The starting design was an antibody Fv with no dependable predicted placement on its target, an insertion element IS402-like domain-containing protein from Luteibacter.

Target: MINDELWQQLAESLPGVPWGRKLHGKRDRAVFEVMAYLAVNGGHWFDVAPGGAGPSGLLCWRRYLAWREAGAWPELWRTLHAGLLAMGHGVAPRVPGHAVADMAPASFWASQRRSDAVAEAAG

Starting design: VH: QVQLQQPGTDLVKPGASVKLSCKASGYTDTFNFFHWVKQRPGQGLEWIGNILSGFGEVNQNEKFKNKATLTVDKSSSTAYMHLSSLTSEDSAVYYCAIRLNGVDYWGQGTTLTVSS VL: DIVMTQSQKFMSTSVGDRVSVTCKASQNIGHLLAWYQQKPGQSPKALIYSASNRASGVPDRFTGSGSGTDFTLTISDVQSEDLTEYFCEQKYNGIPTFGGGTKLEIK

In silico complex, binder last:
Amino acid sequence: MINDELWQQLAESLPGVPWGRKLHGKRDRAVFEVMAYLAVNGGHWFDVAPGGAGPSGLLCWRRYLAWREAGAWPELWRTLHAGLLAMGHGVAPRVPGHAVADMAPASFWASQRRSDAVAEAAG
Amino acid sequence: QVQLQQPGTDLVKPGASVKLSCKASGYTDTFNFFHWVKQRPGQGLEWIGNILSGFGEVNQNEKFKNKATLTVDKSSSTAYMHLSSLTSEDSAVYYCAIRLNGVDYWGQGTTLTVSS
Amino acid sequence: DIVMTQSQKFMSTSVGDRVSVTCKASQNIGHLLAWYQQKPGQSPKALIYSASNRASGVPDRFTGSGSGTDFTLTISDVQSEDLTEYFCEQKYNGIPTFGGGTKLEIK
């Protein structure tokens, strides 16, 4: 789901890393693959176990927390979501405890309610 | 409401150790970083480090690696910072803080005085 | 370490004026800068996050601007309660650092 163009856009919005850690690269791109999967299909962060080709859900959740603490997450989410839409993917429903409930900001969910209300009134 | 409770003052002698506390209340137990910040008069603010509640992961300013040890007690929602080998340079106000839903919450700060 | 420089320690202004507090980073930090207000004897209060976004409850007279290395906090229509100290903070590399502060004083 994370093609070269989307990855380049995401990488432009990533913060620097703490001292003693490697700069951004293939690992962070793989983190976004997990995030994209969870955003589209739903599920909890911790449902993604180590041992596959990609990072664990725990690692991805810790990356999300760090990016959120730095103030980078709103732009990262907008970029990821726009990329998913351009590839024809919708975001999974908001379910408490699912990763997408963390990843998408309150403003995103508020706009979904307005869109739902307009569609319902029209229908 | 979210509140971070810190003791107001502590007076200690050089060479001693102290354990500062920061008790959080008024929010759902989520996995958030508790930050510690030092402020000396006329010196501005210095970030000491943070600790992730629930997992105990610590990120710390190298300047403080031999001075400060961060811990958290999840059952009491209390973060702790242990300061060792105190000198007059450690006299400061020490704040704890969390960032929740884009909003910063700060404790009132503990004024530590290291005096002979 | 990323050094945050506030070149003016003190600035004189009057109620009703427009004043700008500046902050310069020693390297490109994108938009990952916050502004804080601190009154004597109180903890810092967040004003601006991510360079230009007002924190909840912060009056419209506070605006943030800039990116990269040069950032500005602008206070329009200065009020008497605004005559206090302001700090910038970078959050770019997971090791936050603060500017030295700028105190606004009555002219």

All structures and outcomes here were computed, with each design judged at its predicted interface, and none was measured. HC and LC mark the binder's heavy and light chains, each numbered sequentially.

The first trial made the replacements HC Arg99His/LC Leu32Phe/LC Asn93Ile, in CDR-H3, CDR-L1 and CDR-L3, where no contacts could yet be assigned. With these, the binder was predicted to grip the target worse. It still lacked a reliable placement, so contacts offered no explanation. The starting design remained the baseline.

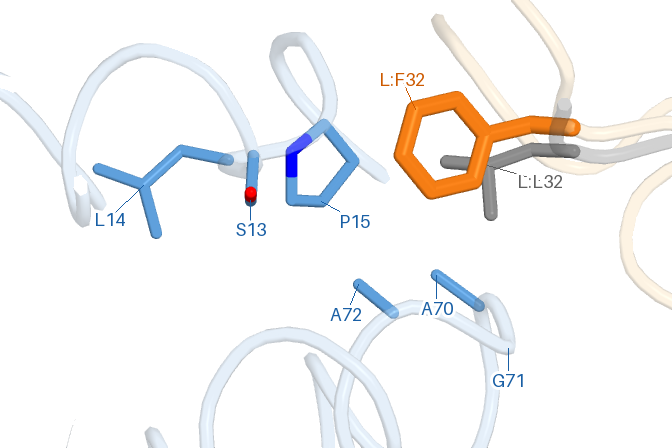
LC Leu32Phe near target Pro15, Ala70 and Ala72, with the old side chain gray, the new one orange and target residues blue. These views use one predicted model apiece and draw its polar contacts as dashes; a bond that most other predictions lack is treated as absent in the text.

Trial 2 tried HC His35Phe/HC Arg99Lys/LC Leu32Val, again at positions without known partners, including HC 35 in CDR-H1. The prediction was that this binder might well bind less avidly. It too failed to settle, leaving the cause unclear.

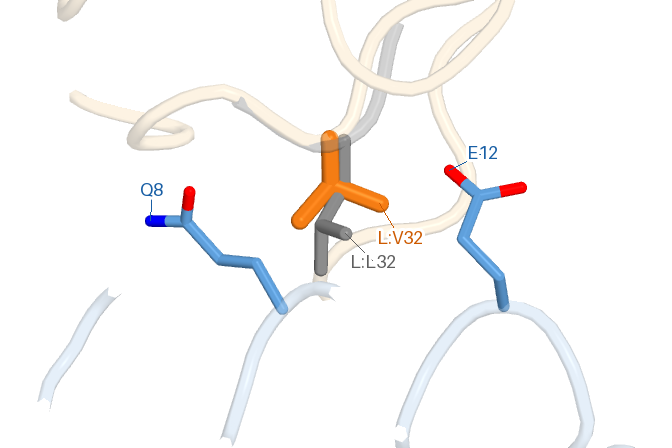
LC Leu32Val with target Gln8 and Glu12, the old binder laid onto the new pose.

Trial 3 combined HC Phe31Gly/HC Glu57Asp/LC Gly30Asn, in CDR-H1, CDR-H2 and CDR-L1, none with established contacts. The model suggested far higher affinity, and this became the baseline. A well-defined complex appeared: HC Gly31 hydrogen-bonded through its backbone to target Arg68, HC Asp57 formed a salt bridge with target Arg62, and LC Asn30 brushed target Glu12 and Leu14. Removing the ring may have let CDR-H1 approach the target helix, while the shorter acid may have positioned its charge better. No single replacement could be credited.

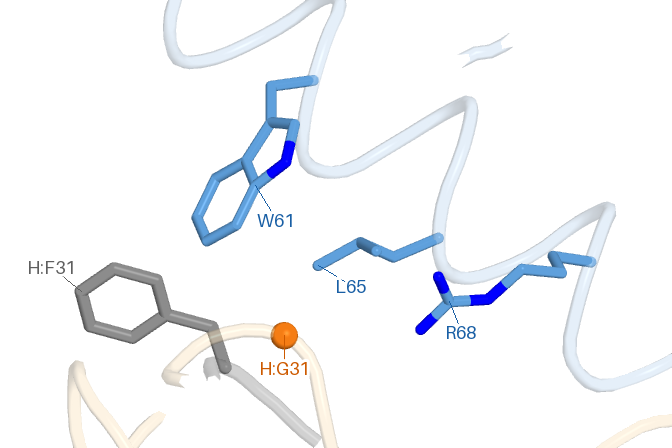
HC Phe31Gly beside target Trp61, Leu65 and Arg68.

Trial 4 introduced HC Leu52Asn/LC Leu32Val. HC Leu52, in CDR-H2, had rested against target Trp61 and Leu65, and LC Leu32 against target Pro15, Ala70, Gly71 and Ala72. In this model, the pair left the binder far worse at binding, with no reliable placement. Both patches were nonpolar, so a polar amide probably suited the first poorly, and valine may have been too short for the second.

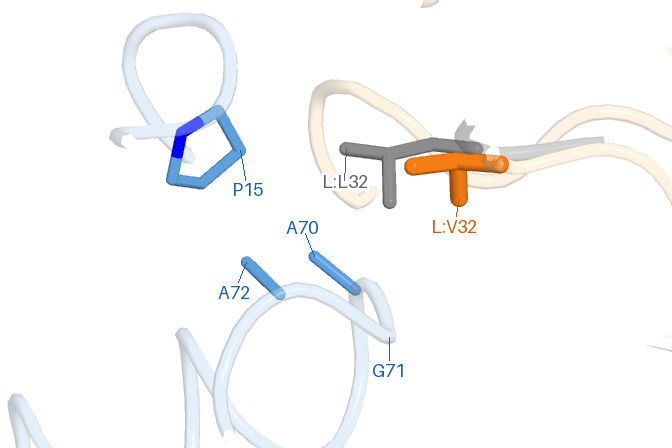
LC Leu32Val with target Pro15, Ala70, Gly71 and Ala72.

Trial 5 made LC Lys91Tyr/LC Asn93Met in CDR-L3, where the lysine had lain against target Ala70 and the asparagine had grazed target Gly16, Val17 and Pro18. These replacements were predicted to weaken binding greatly, and the complex lost its defined arrangement. A rigid ring may not have fitted where the flexible lysine did, though the methionine could equally have been responsible.

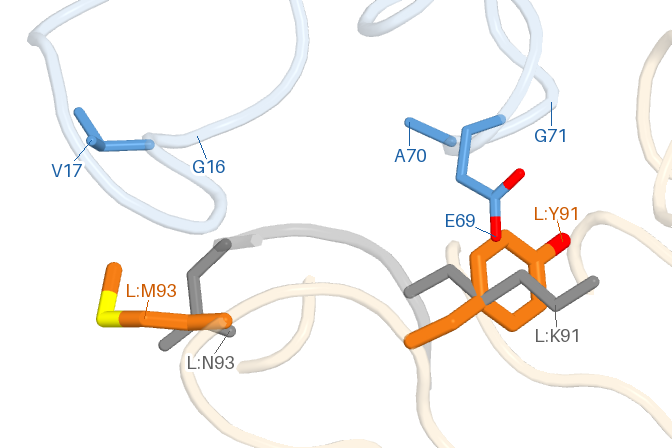
LC Lys91Tyr/LC Asn93Met near target Gly16, Val17, Glu69 and Ala70.

Trial 6 tested HC Phe33Tyr/LC Lys91Tyr. The CDR-H1 phenylalanine had packed against target Leu65 and Glu69, and the lysine against target Ala70. Under this pair, computed binding was far worse, and the placement became uncertain. The recurrence of LC Tyr91 made it a suspect, but an added hydroxyl at HC 33 could also have disturbed close packing.

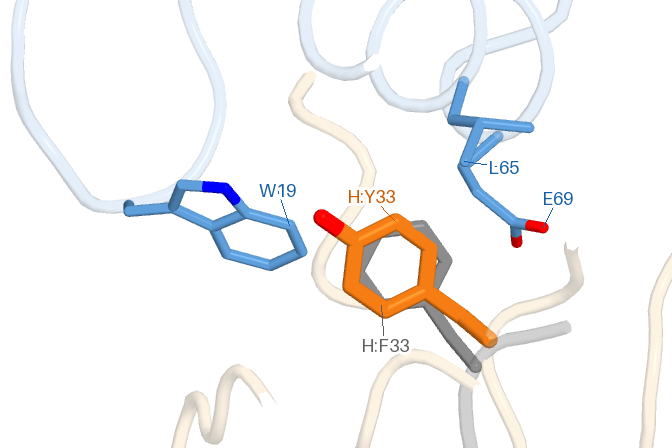
HC Phe33Tyr with target Trp19, Leu65 and Glu69.

Trial 7 brought HC Thr30Ser/HC Asn50Gly. The CDR-H1 threonine had only skimmed target Trp61, and the CDR-H2 asparagine had no consistent target partner. The modelled binder gripped the target worse. Serine kept the light touch and glycine made none, so contacts did not explain the decline. The trimmed side chains may have supported the loops' shapes.

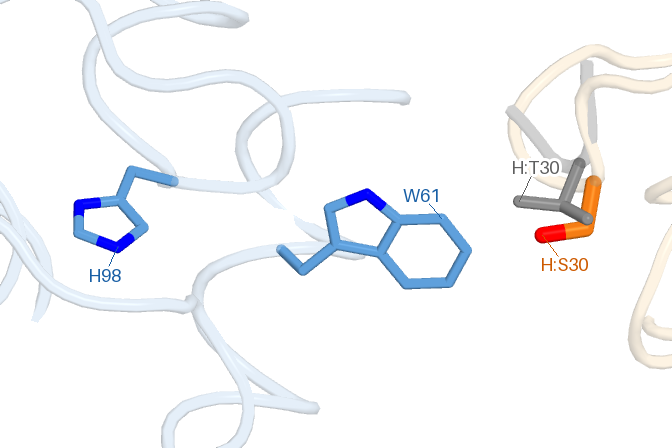
HC Thr30Ser with target Trp61 and His98.

Trial 8 paired HC Asn50Val/LC Asn93Phe, replacing one asparagine with no steady target contact and another that grazed target Gly16, Val17 and Pro18. The prediction was that this binder might well bind far less avidly, and no dependable complex emerged. Every variant with a hydrophobic residue at LC 93 had now lost ground, hinting that a small polar side chain suited this spot, although none isolated the effect.

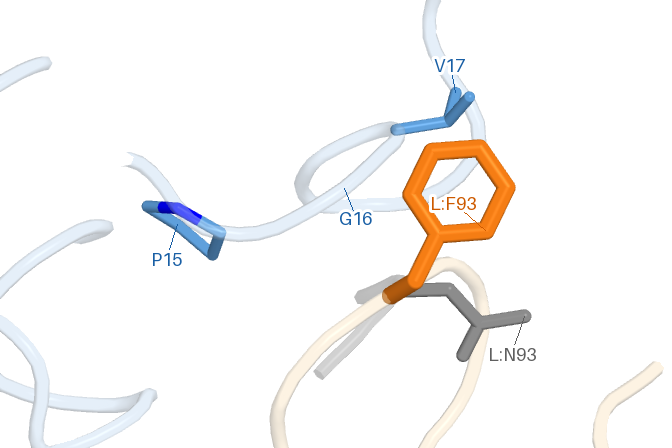
LC Asn93Phe near target Pro15, Gly16 and Val17, the variant laid onto the earlier design's pose.

Trial 9 made LC Tyr92Leu/LC Ile95Asp in CDR-L3. The tyrosine had packed on target Pro15 and Gly16, with a backbone-to-backbone hydrogen bond to Gly16, while the isoleucine had no regular partner. The model put affinity far lower and could not place the binder reliably. Aromatic rings pack well against proline and glycine, and leucine may have been a poor substitute. The new charge might also have unsettled CDR-L3.

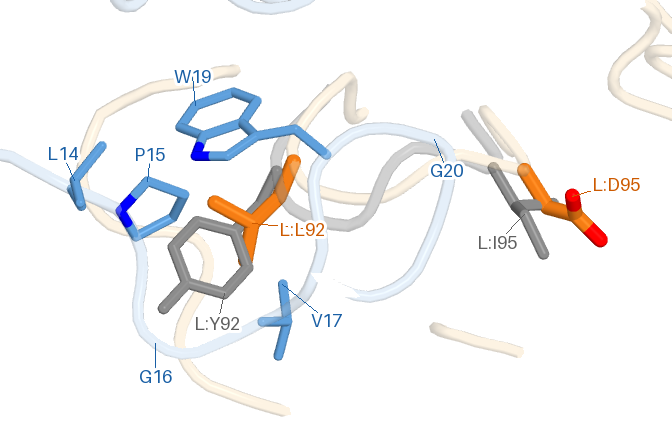
LC Tyr92Leu/LC Ile95Asp with target Pro15, Gly16, Val17 and Trp19.

Trial 10 combined HC Asn32Asp/HC Leu52Val/LC Gly94Ala. The CDR-H1 asparagine had brushed target Arg68, the leucine had packed on target Trp61 and Leu65, and the CDR-L3 glycine had no lasting contact. In this model, the binder appeared far worse at binding, with no settled position. Valine, like asparagine earlier, may have failed to reproduce the leucine's packing, or alanine may have restricted a turn that needed glycine.

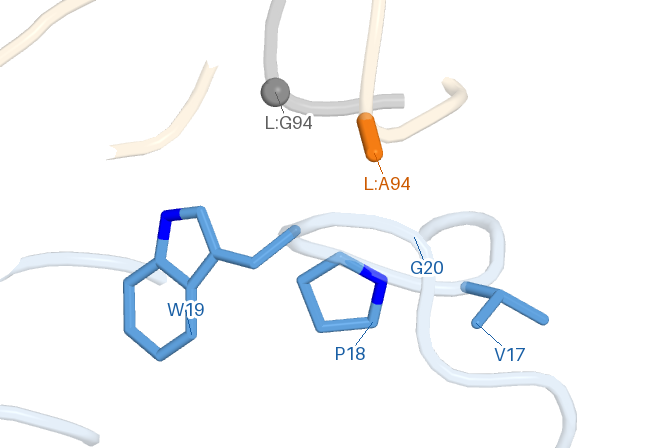
LC Gly94Ala beside target Val17, Pro18, Trp19 and Gly20.

Trial 11 introduced HC Gly54Ile/HC Arg99His. The CDR-H2 glycine had no steady contact, and the arginine had just reached target Glu69. The pair was predicted to strengthen binding and became the baseline. HC Ile54 now packed on target Trp61, and HC His99 on target Glu69. Elsewhere, HC Asp29 gained a salt bridge to target Arg68, HC Phe33 met target Trp19, and HC Asn59 hydrogen-bonded to target Arg21, while LC Lys91 left target Ala70. Covering the tryptophan with a hydrophobic side chain plausibly helped, though the histidine's share was unknown.

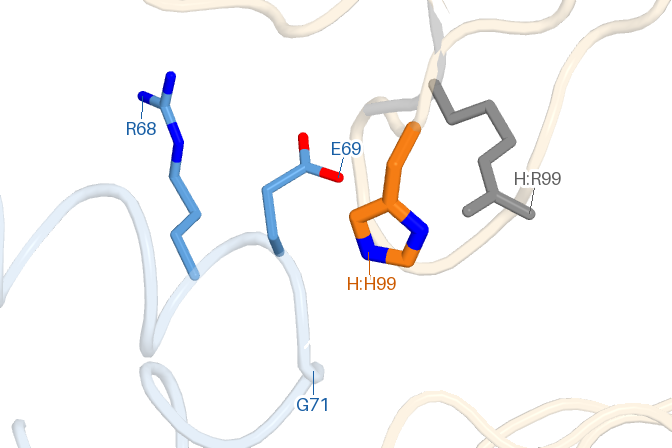
HC Arg99His with target Arg68, Glu69 and Gly71.

Trial 12 tried HC Asp29Glu/HC Asp57Tyr/LC Leu32Tyr. The aspartates had formed salt bridges with target Arg68 and Arg62, respectively, and the leucine had packed on target Pro15, Gly71 and Ala72. Under these replacements, computed binding was far worse, and the placement was no longer trustworthy. Tyrosine removed the charge facing target Arg62, glutamate may have misaligned the other bridge, and a ring may have overfilled the leucine's site.

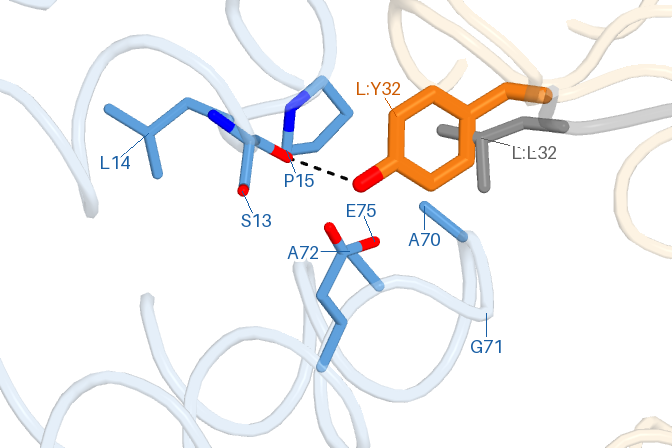
LC Leu32Tyr with target Pro15, Ala70, Gly71 and Ala72.

Trial 13 made HC His99Arg/LC Pro96Asn, restoring the original arginine. The histidine had packed on target Glu69, while the CDR-L3 proline had no consistent target contact. The binder was predicted to grip better, and both replacements entered the baseline. HC Arg99 only grazed target Glu69, and LC Asn96 found no steady partner. However, HC Phe33 gained target Ala66, and LC Leu32 and LC Lys91 regained target Ala70, while HC Phe33 and HC Asn59 left target Trp19 and HC Asn59 lost its bond to target Arg21. Releasing proline's backbone constraint may have helped reseat the binder, but the arginine could also have contributed.

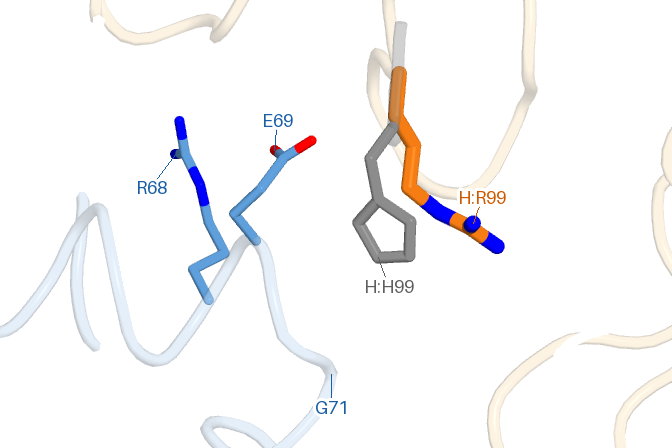
HC His99Arg with target Arg68, Glu69 and Gly71.

Trial 14 tested HC Asn32Arg/HC Phe33Trp/LC Ile95Val. The asparagine had brushed target Arg68, the phenylalanine had packed on target Leu65, Ala66 and Glu69, and the isoleucine had by now settled against target Pro18. The prediction was that this binder might well bind less avidly. Tryptophan and valine kept those packing partners, and new hydrogen bonds joined HC Trp33 to the backbone of target Leu65 and LC Asn30 to that of target Glu12. But HC Arg32 lay close to target Arg68, and repulsion between them may have outweighed the gains.

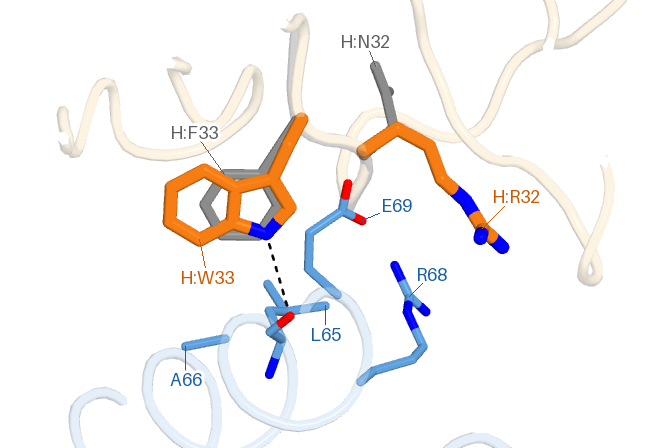
HC Phe33Trp/HC Asn32Arg with target Leu65, Ala66, Arg68 and Glu69.

Trial 15 made LC Lys91Glu/LC Tyr92Ile. The lysine had rested on target Ala70, and the tyrosine on target Pro15 and Gly16, with its backbone bond to Gly16. The model suggested far lower affinity. The binder shifted: LC Glu91 merely brushed target Glu69 and Ala70, and LC Ile92 kept target Pro15 but lost Gly16 and the hydrogen bond. LC Leu32 also left target Ala70, and LC Ile95 left target Pro18. Likely causes were an acid approaching another acid and the loss of the ring.

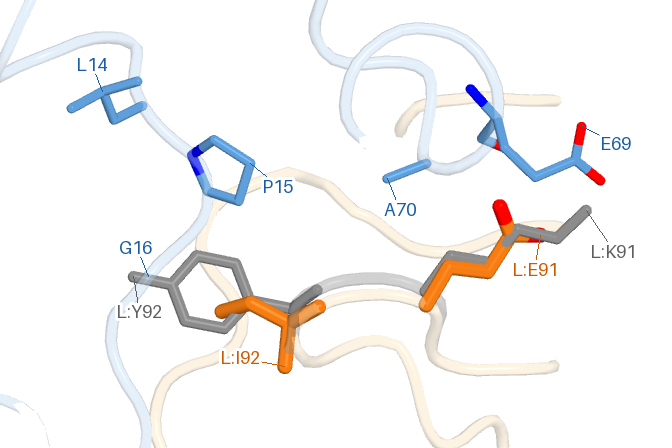
LC Lys91Glu/LC Tyr92Ile with target Pro15, Gly16, Glu69 and Ala70.

The best design came from trial 13 and carried HC Phe31Gly/HC Gly54Ile/HC Glu57Asp/LC Gly30Asn/LC Pro96Asn. It had a confidently modelled interface and far better predicted binding than the start.

Final design: VH: QVQLQQPGTDLVKPGASVKLSCKASGYTDTGNFFHWVKQRPGQGLEWIGNILSIFGDVNQNEKFKNKATLTVDKSSSTAYMHLSSLTSEDSAVYYCAIRLNGVDYWGQGTTLTVSS VL: DIVMTQSQKFMSTSVGDRVSVTCKASQNINHLLAWYQQKPGQSPKALIYSASNRASGVPDRFTGSGSGTDFTLTISDVQSEDLTEYFCEQKYNGINTFGGGTKLEIK

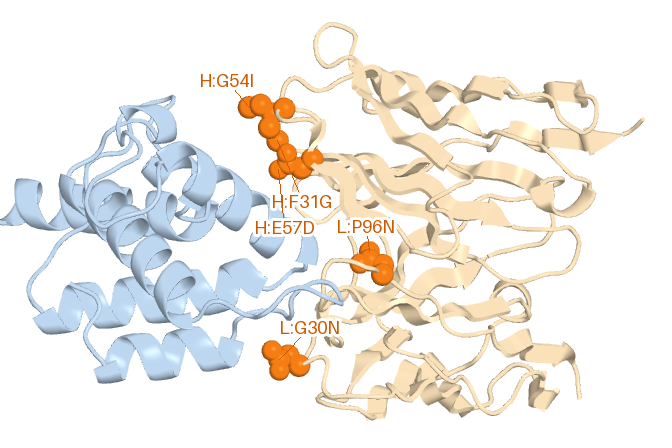
The whole final complex, with the target pale blue, the binder pale orange and side chains that differ from the start as orange spheres.

Along the target's helix, the predictions favored hydrophobic packing flanked by acids. HC Ile54 and HC Phe55 covered target Trp61, while HC Leu52 and HC Phe33 covered target Leu65. HC Asp57 and HC Asp29 paired with target Arg62 and Arg68, respectively. HC Gly31 offered its backbone to target Arg68, and HC His35 hydrogen-bonded to target Glu69.

At the neighboring target loop, they favored aromatic LC Tyr92 against Pro15 and Gly16, and medium-sized, aliphatic LC Leu32 between Pro15 and the Ala70 to Ala72 stretch. Flexible LC Lys91 lay on target Ala70 and hydrophobic LC Ile95 on target Pro18. Small polar residues completed this side, with LC Asn30 bonding to the backbone of target Leu14 and LC Asn93 touching target Gly16.

Since replacements always came in groups, the warnings were tentative. The predictions argued against positive charge beside target Arg68, an acid or ring at LC 91, hydrophobic residues at LC 93, smaller or aromatic residues at LC 32, and giving up HC Leu52 or LC Tyr92.